# Designing a minibinder against a Streptomyces methyltransferase

The target is methylated-DNA--[protein]-cysteine S-methyltransferase from Streptomyces.

Target sequence: MSRKKKAEPESVGLATQETAVGRMTLAVSDEALLYCGFAFPEEVRKQLSRVTPCCTEEEAGVSAPQQAQLAQVREQLADFLAGRRRDFALPMDLRLATPFCREVVLSLTDLIPYGHTLTYAQLAERLGRPGGARAVGVALGANPLCVVLPCHRVVGASGKLTGYAGGLAAKRLLLELEAGA

Starting binder sequence: SIDVDAYNKAELERMLQEVWDYMERLRGQRAEVGNSSPARRRELKAAYRRALALATRTLMAINAR

Co-folded model of the target and the binder:
Amino acid sequence: MSRKKKAEPESVGLATQETAVGRMTLAVSDEALLYCGFAFPEEVRKQLSRVTPCCTEEEAGVSAPQQAQLAQVREQLADFLAGRRRDFALPMDLRLATPFCREVVLSLTDLIPYGHTLTYAQLAERLGRPGGARAVGVALGANPLCVVLPCHRVVGASGKLTGYAGGLAAKRLLLELEAGA
Amino acid sequence: SIDVDAYNKAELERMLQEVWDYMERLRGQRAEVGNSSPARRRELKAAYRRALALATRTLMAINAR
Repeated sequence: MSRKKKAEPESVGLATQETAVGRMTLAVSDEALLYCGFAFPEEVRKQLSRVTPCCTEEEAGVSAPQQAQLAQVREQLADFLAGRRRDFALPMDLRLATPFCREVVLSLTDLIPYGHTLTYAQLAERLGRPGGARAVGVALGANPLCVVLPCHRVVGASGKLTGYAGGLAAKRLLLELEAGA
Repeated sequence: SIDVDAYNKAELERMLQEVWDYMERLRGQRAEVGNSSPARRRELKAAYRRALALATRTLMAINAR
């Protein structure tokens, strides 16, 4: 949606990437990663339009700063999925997350180190949240930065895999990758 | 060596489960060895890496079907 009478809309670069865990959509501003996940580009475009006046560009038309952001994200994703990297050093903008979702997903790296897992109930307890495991699970399902913010490290009781935006095979692969390091 | 292009999606899904099961056994063997045999531990880690590579190729093939 355009707001022609005030300011030029922010430009957001939108791209796809084939990865070991599936086809992922990437969205970047000039300064930060906005989305990394499994929704189709059309849905990401809709999400962005609801939170900011923006003009999305297909990958061939992205700006030079956006090209640099995409290159950095792709390199770190590839290195992570190959087991060469355990963390991410990417500027992030969580505008697509509600305040509660932000709290949950930003806690993951500190609370659940690489190669470890927590249950939904354990994570909820660590966050001091009444409402418990179900609310945490909903928030994790809304993670705008999959893999980068490691929601795959949260599992059901007894270690059962109960959900993941990229599908359970993708979640299992991420967990096996981390367990073998 | 397994050629994932030779299989349909249902076969690939069964193969992926078998690879997951094998990797779990390798982790158990690594835990049992602990630090008592560095050579055996390295051997098990290498087998795990090869199995992970196969799981990765298999999953990519499933997703391409």

All structures here are computer models, and the effects on binding are predicted from them, not measured.

## 1. E24Q

Does E24Q make the binder less sticky toward the target?

Prediction: No, it is about equally sticky. On the binder's first helix, E24 has no steady partner, and glutamine only grazes target R172. The charge here appears to matter little. The starting sequence remains the working design.

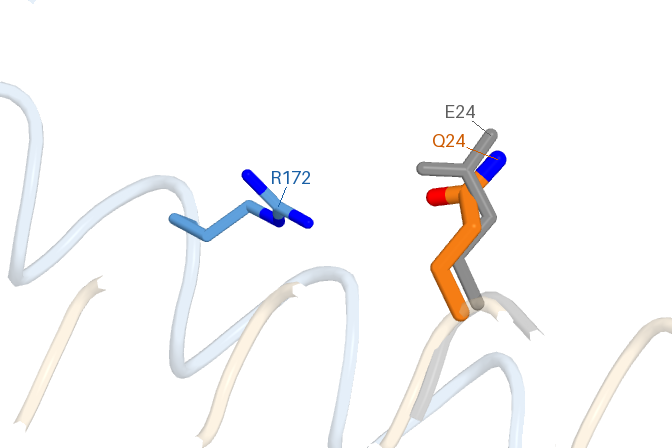
E24Q is shown with target R172, with the old side chain in gray, the new one in orange and the target in blue. In every panel, a dashed line is a polar contact in that particular model; the text goes by what most predictions agree on, which may be fewer bonds.

## 2. L59K

Is the L59K variant a stronger or weaker binder than the working design?

Prediction: Much weaker. L59, on the binder's second helix, rests against target A169 and L173. With lysine there, the binder cannot be placed reliably, probably because burying a charge against these nonpolar side chains is costly. L59 stays.

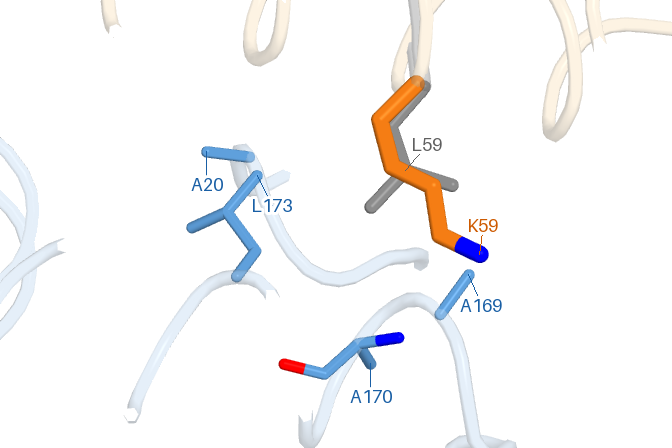
L59K is overlaid on the earlier design's pose, with target A20, A169, A170 and L173.

## 3. L59V + N63Y

How would you characterise the effect of L59V + N63Y on binding?

Prediction: Very unfavourable. In the working design, L59 meets target A169 and L173, while N63 brushes target V21 and G22. The variant has no dependable binding arrangement. Valine may be too short, or tyrosine too bulky, but their effects cannot be separated. Neither is kept.

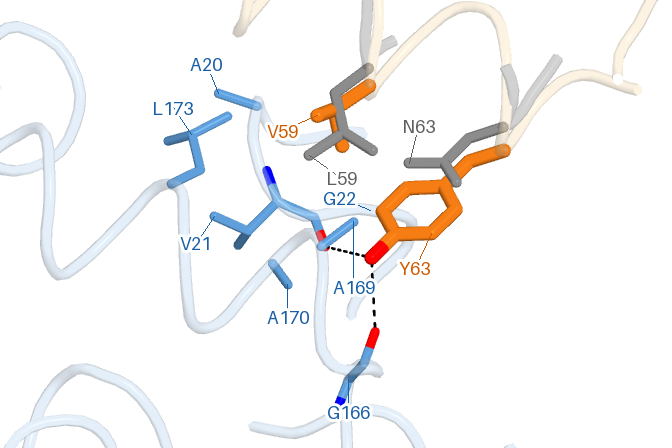
L59V + N63Y is shown with target A20, V21, G22, G166, A169, A170 and L173.

## 4. E24Q + Y48H

Claim: E24Q + Y48H binds better than the working design. Agree or disagree?

Prediction: Agree, it binds better. On the second helix, Y48 hydrogen-bonds to the side chain and backbone of target E176 and touches target G180. Histidine gives up the backbone bond, keeps the other contacts and nestles against E176. Binder R30 also gains a hydrogen bond to the G180 backbone, while Q24 has no steady partner.

Since E24Q alone changes little, the likelier cause is the smaller ring fitting better at the end of the target helix. Both edits enter the working design.

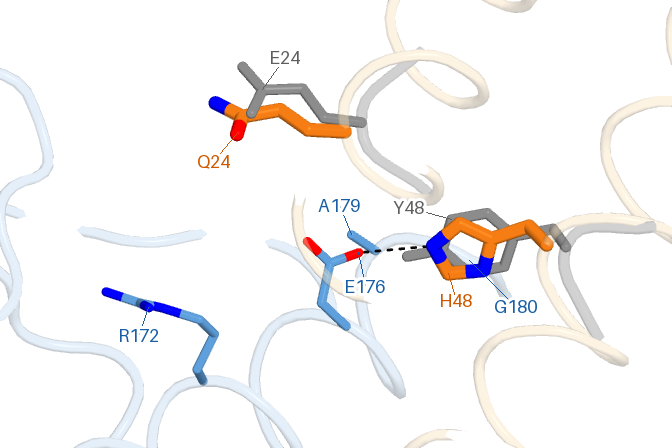
E24Q + Y48H is shown with target R172, E176, A179 and G180.

## 5. W20Q + R30V

Is W20Q + R30V expected to enhance or reduce affinity?

Prediction: It is expected to reduce it greatly. On the first helix, W20 spreads across target R172, L173 and E176. Glutamine retains only R172 among these, adding a hydrogen bond to the backbone of target A169. Valine trades R30's bond to target G180 for contact with target A181.

Binder D21 gains a salt bridge to R172, and binder R27 settles against E176 and A181, but these apparently cannot make up for the combined losses. Both edits are dropped.

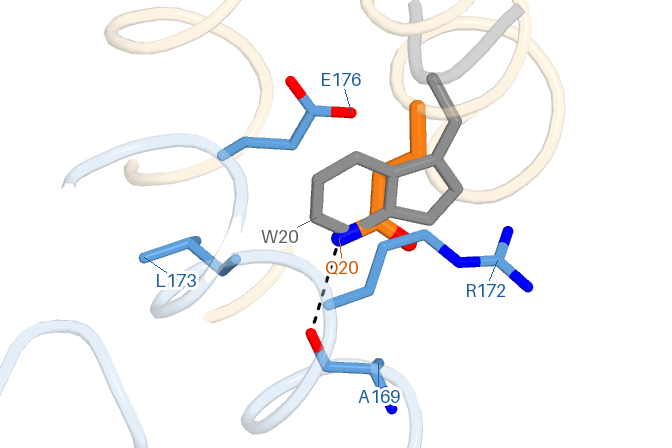
W20Q is shown with target A169, R172, L173 and E176.

## 6. Q17D

With Q17D, does the binder become less sticky?

Prediction: No, it becomes stickier. Neither residue at this first-helix position touches the target consistently, so contacts do not explain the gain. Longer-range attraction between aspartate and target R172 is one possibility. Q17D is carried forward.

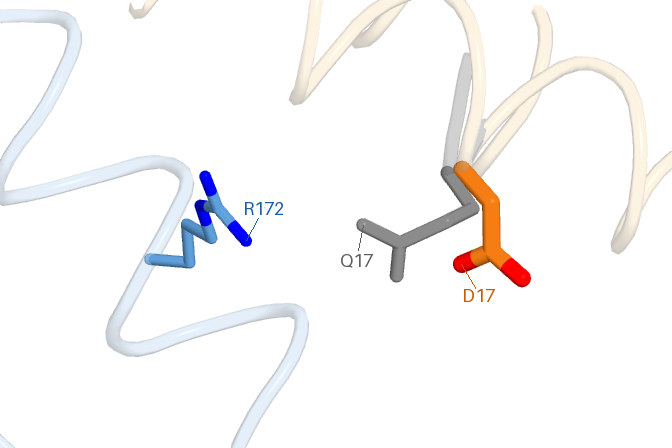
Q17D is shown with target R172.

## 7. R30E + L52M

Does R30E + L52M bind more strongly or more weakly than the working design?

Prediction: Far more weakly. R30 now hydrogen-bonds to the backbone of target G180 and A181, and glutamate loses both links. On the second helix, methionine keeps L52's contacts with target E176 and L177 and adds L173. Binder Q24 gains a hydrogen bond to E176, while binder K45 parts from A181.

Glutamate cannot donate hydrogen bonds as arginine does, which may matter, but methionine could share the blame. Neither edit is kept.

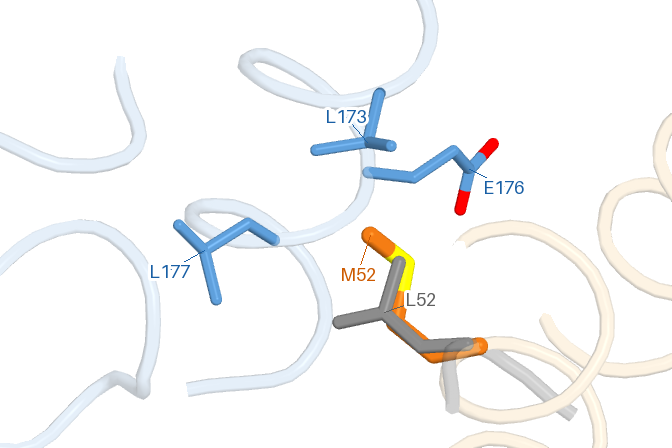
L52M is shown with target L173, E176 and L177.

## 8. H48K

What effect does H48K have on binding?

Prediction: Binding suffers badly. Lysine still lies against target E176 and replaces histidine's hydrogen bond with a salt bridge, but it loses target G180. A compact ring seems to be worth more here than a complementary charge on a flexible chain. H48 stays.

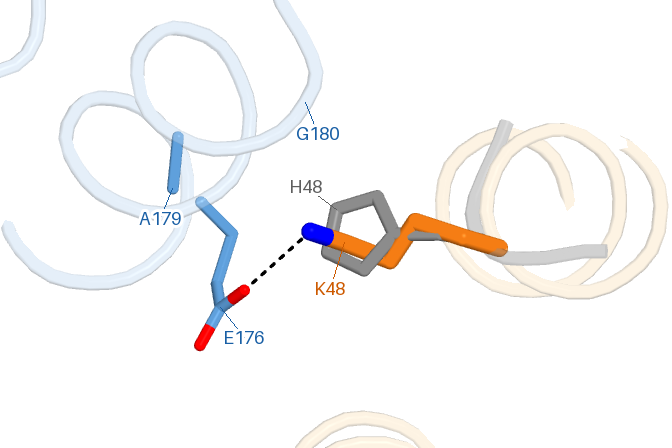
H48K is shown with target E176, A179 and G180.

## 9. L52A

Claim: the L52A variant is a better binder than the working design. Agree or disagree?

Prediction: Disagree; it binds far worse. L52 sits against target E176 and L177, and with alanine no convincing complex emerges. A lone methyl group probably leaves a gap in the middle of the interface. L52 is retained.

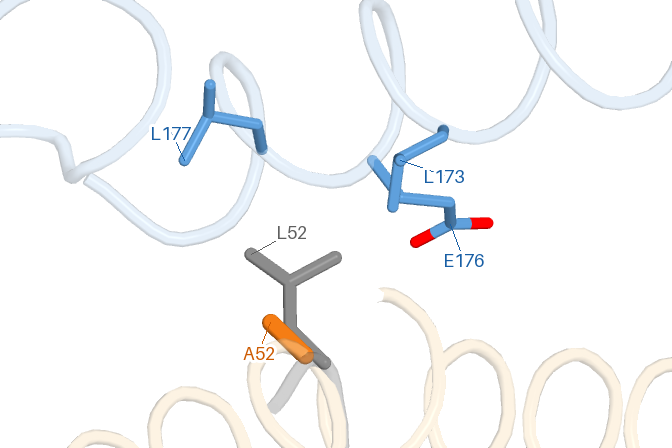
L52A is shown with target L173, E176 and L177.

## 10. R27Y + L52M

Should R27Y + L52M raise or lower affinity?

Prediction: It should lower it sharply. On the first helix, R27 forms a salt bridge with target E176 and touches target A179, while L52 meets target E176 and L177. The variant's placement is too uncertain to assign contacts.

Losing the charge pair may hurt, and so may replacing branched leucine with flexible methionine. Neither edit is isolated here, and both are discarded.

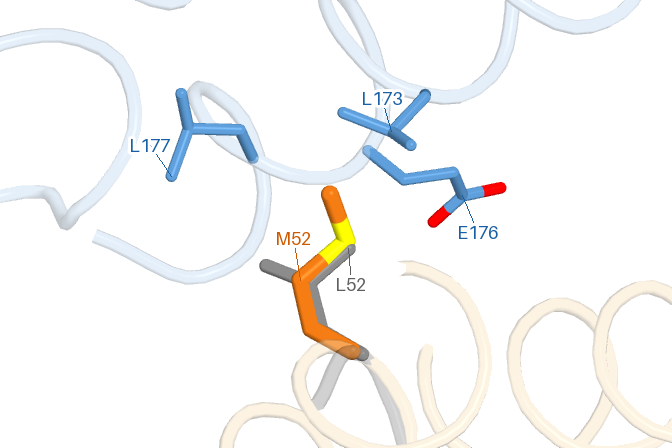
L52M is shown alongside target L173, E176 and L177.

## 11. H48Y

Does H48Y leave the binder less sticky?

Prediction: Yes, much less sticky. Tyrosine regains its hydrogen bond to the backbone of target E176 but lacks histidine's close packing on that residue. Elsewhere, binder R30 loses its bond to target G180, and binder K45 and T56 separate from target A181 and A20, respectively.

This reversal isolates the value of histidine, and suggests that the larger ring shifts the binder away from other contacts. H48 stays.

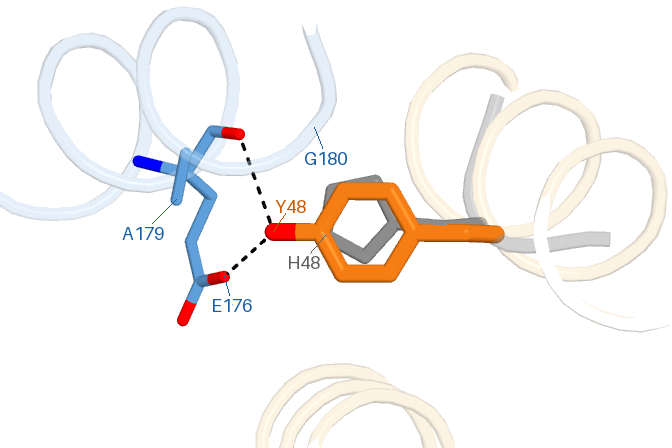
H48Y is shown with target E176, A179 and G180.

## 12. K45L

Is the K45L variant stronger or weaker than the working design?

Prediction: Weaker. On the second helix, K45 touches target A181, whereas leucine touches target G180. Binder R30 swaps its backbone bond at G180 for one at target A179, and binder H48 and R49 gain bonds to the backbone of target E176 and G180, respectively.

These rearrangements do not clearly explain the loss, though lysine may better suit the exposed end of the target chain. K45 remains.

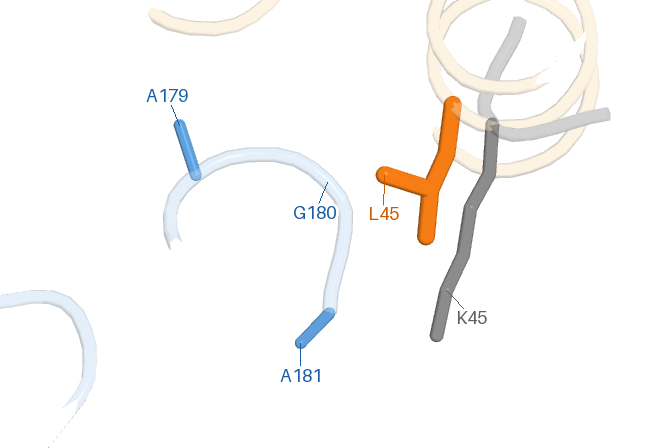
K45L is shown with target A179, G180 and A181.

## 13. W20F

How would you describe the effect of W20F on binding?

Prediction: Favourable: binding improves. Phenylalanine keeps tryptophan's contacts with target R172 and L173 and exchanges target E176 for A169. Binder D21 also forms a salt bridge with R172. The smaller, wholly nonpolar ring plausibly fits the A169 and L173 patch better. W20F joins the working design.

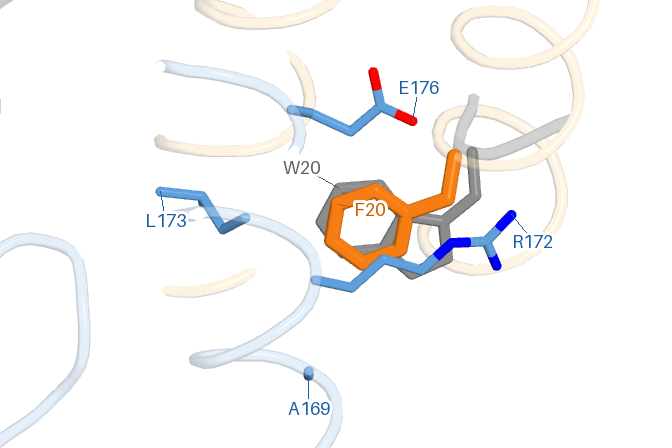
W20F is shown with target A169, R172, L173 and E176.

## 14. R49K

Claim: R49K improves on the working design. Agree or disagree?

Prediction: Disagree; binding is about equal. Neither side chain at this second-helix position has a lasting target contact, and the positive charge is conserved. Binder L52 picks up target L173 without evident benefit. The edit is not adopted.

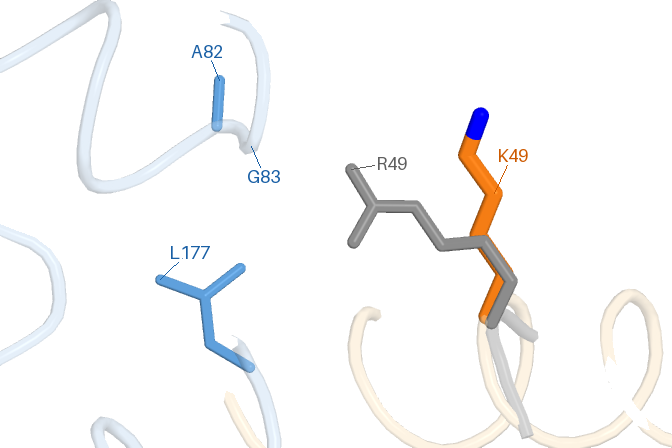
R49K is shown with target A82, G83 and L177.

## 15. R27Q

Is R27Q expected to be affinity-enhancing or affinity-reducing?

Prediction: Reducing. R27 lies along target E176 and A179 and forms a salt bridge with E176. Glutamine stays against A179 and hydrogen-bonds to its backbone, but lets go of E176. Binder L52 adds contact with target L173. The neutral bond seems a poor substitute for the charge pair, and R27 stays.

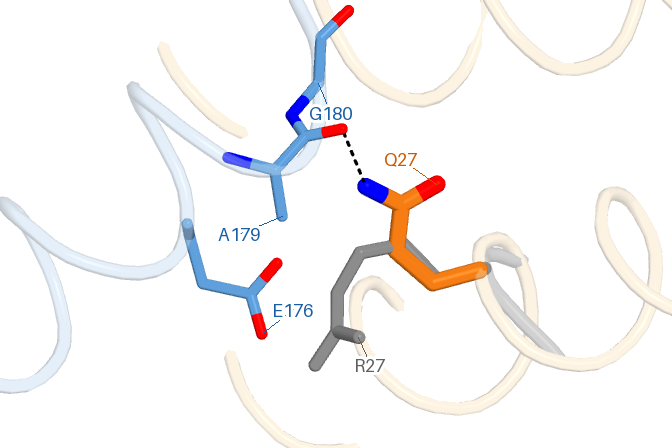
R27Q is shown with target E176, A179 and G180.

## 16. D21Q

Is the binder less sticky with D21Q?

Prediction: No, it is about as sticky as before. On the first helix, D21 forms a salt bridge with target R172, while glutamine finds no steady partner. The bridge apparently adds little, perhaps because water competes for both charges. The working design keeps D21.

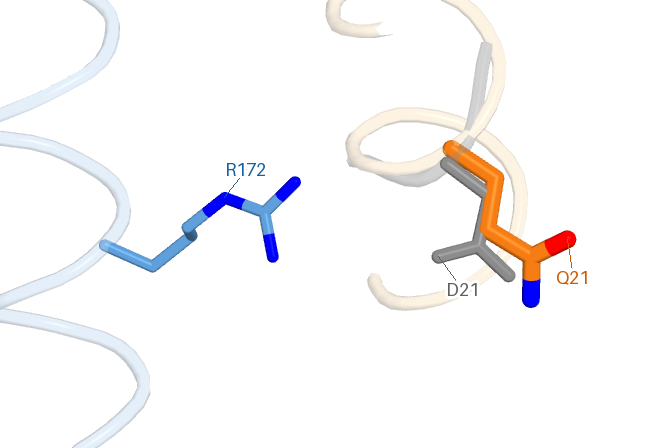
D21Q is shown with target R172.

## 17. Q24F

Does Q24F give a stronger or weaker binder than the working design?

Prediction: Neither; it is about on par. Q24 now hydrogen-bonds to target R172, whereas phenylalanine only skims target E176. Tolerance of such different side chains suggests a peripheral position. Q24 stays.

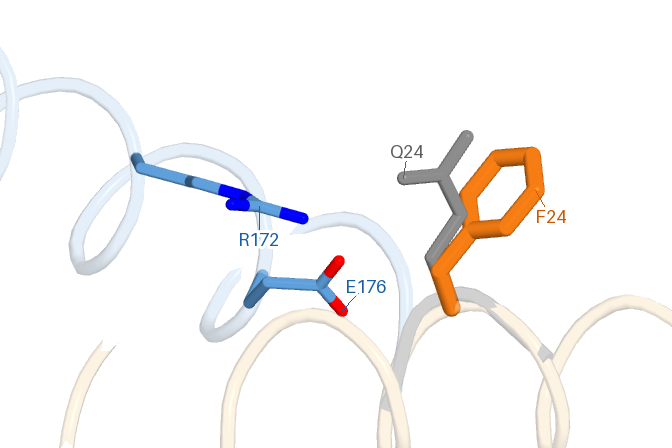
Q24F is shown with target R172 and E176.

## What this target wants from a binder

The best design is variant 13, which carries Q17D + W20F + E24Q + Y48H. It is predicted to bind far better than the starting binder, with a confidently modelled interface.

Final binder sequence: SIDVDAYNKAELERMLDEVFDYMQRLRGQRAEVGNSSPARRRELKAAHRRALALATRTLMAINAR

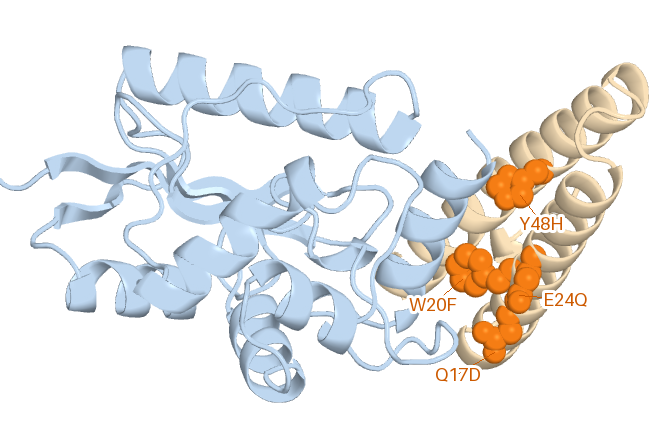
The whole final complex is shown with the target in pale blue, the binder in pale orange and the side chains that differ from the start as orange spheres.

The predictions favour nonpolar cover for target A169, L173 and L177. On the binder, that means an aromatic ring at position 20, preferably phenylalanine, and leucines at 52 and 59. Binder T56 and M60 meet target A20, and binder M23 meets target E176, though their importance is untested.

Around target E176 and the end of its helix, the predictions favour a binder with arginine at 27 for the salt bridge, compact histidine at 48, and lysine over leucine at 45. Binder R30 donates hydrogen bonds to the target backbone and seems worth keeping, although it is only tested in paired edits. Aspartate at 17 helps without a steady contact, while positions 21, 24 and 49 tolerate the substitutions tried.

The predictions argue against lysine at 59, alanine at 52, glutamine at 27, and lysine or tyrosine at 48. Across this interface, they favour preserving a close fit over adding a hydrogen bond or salt bridge at its expense.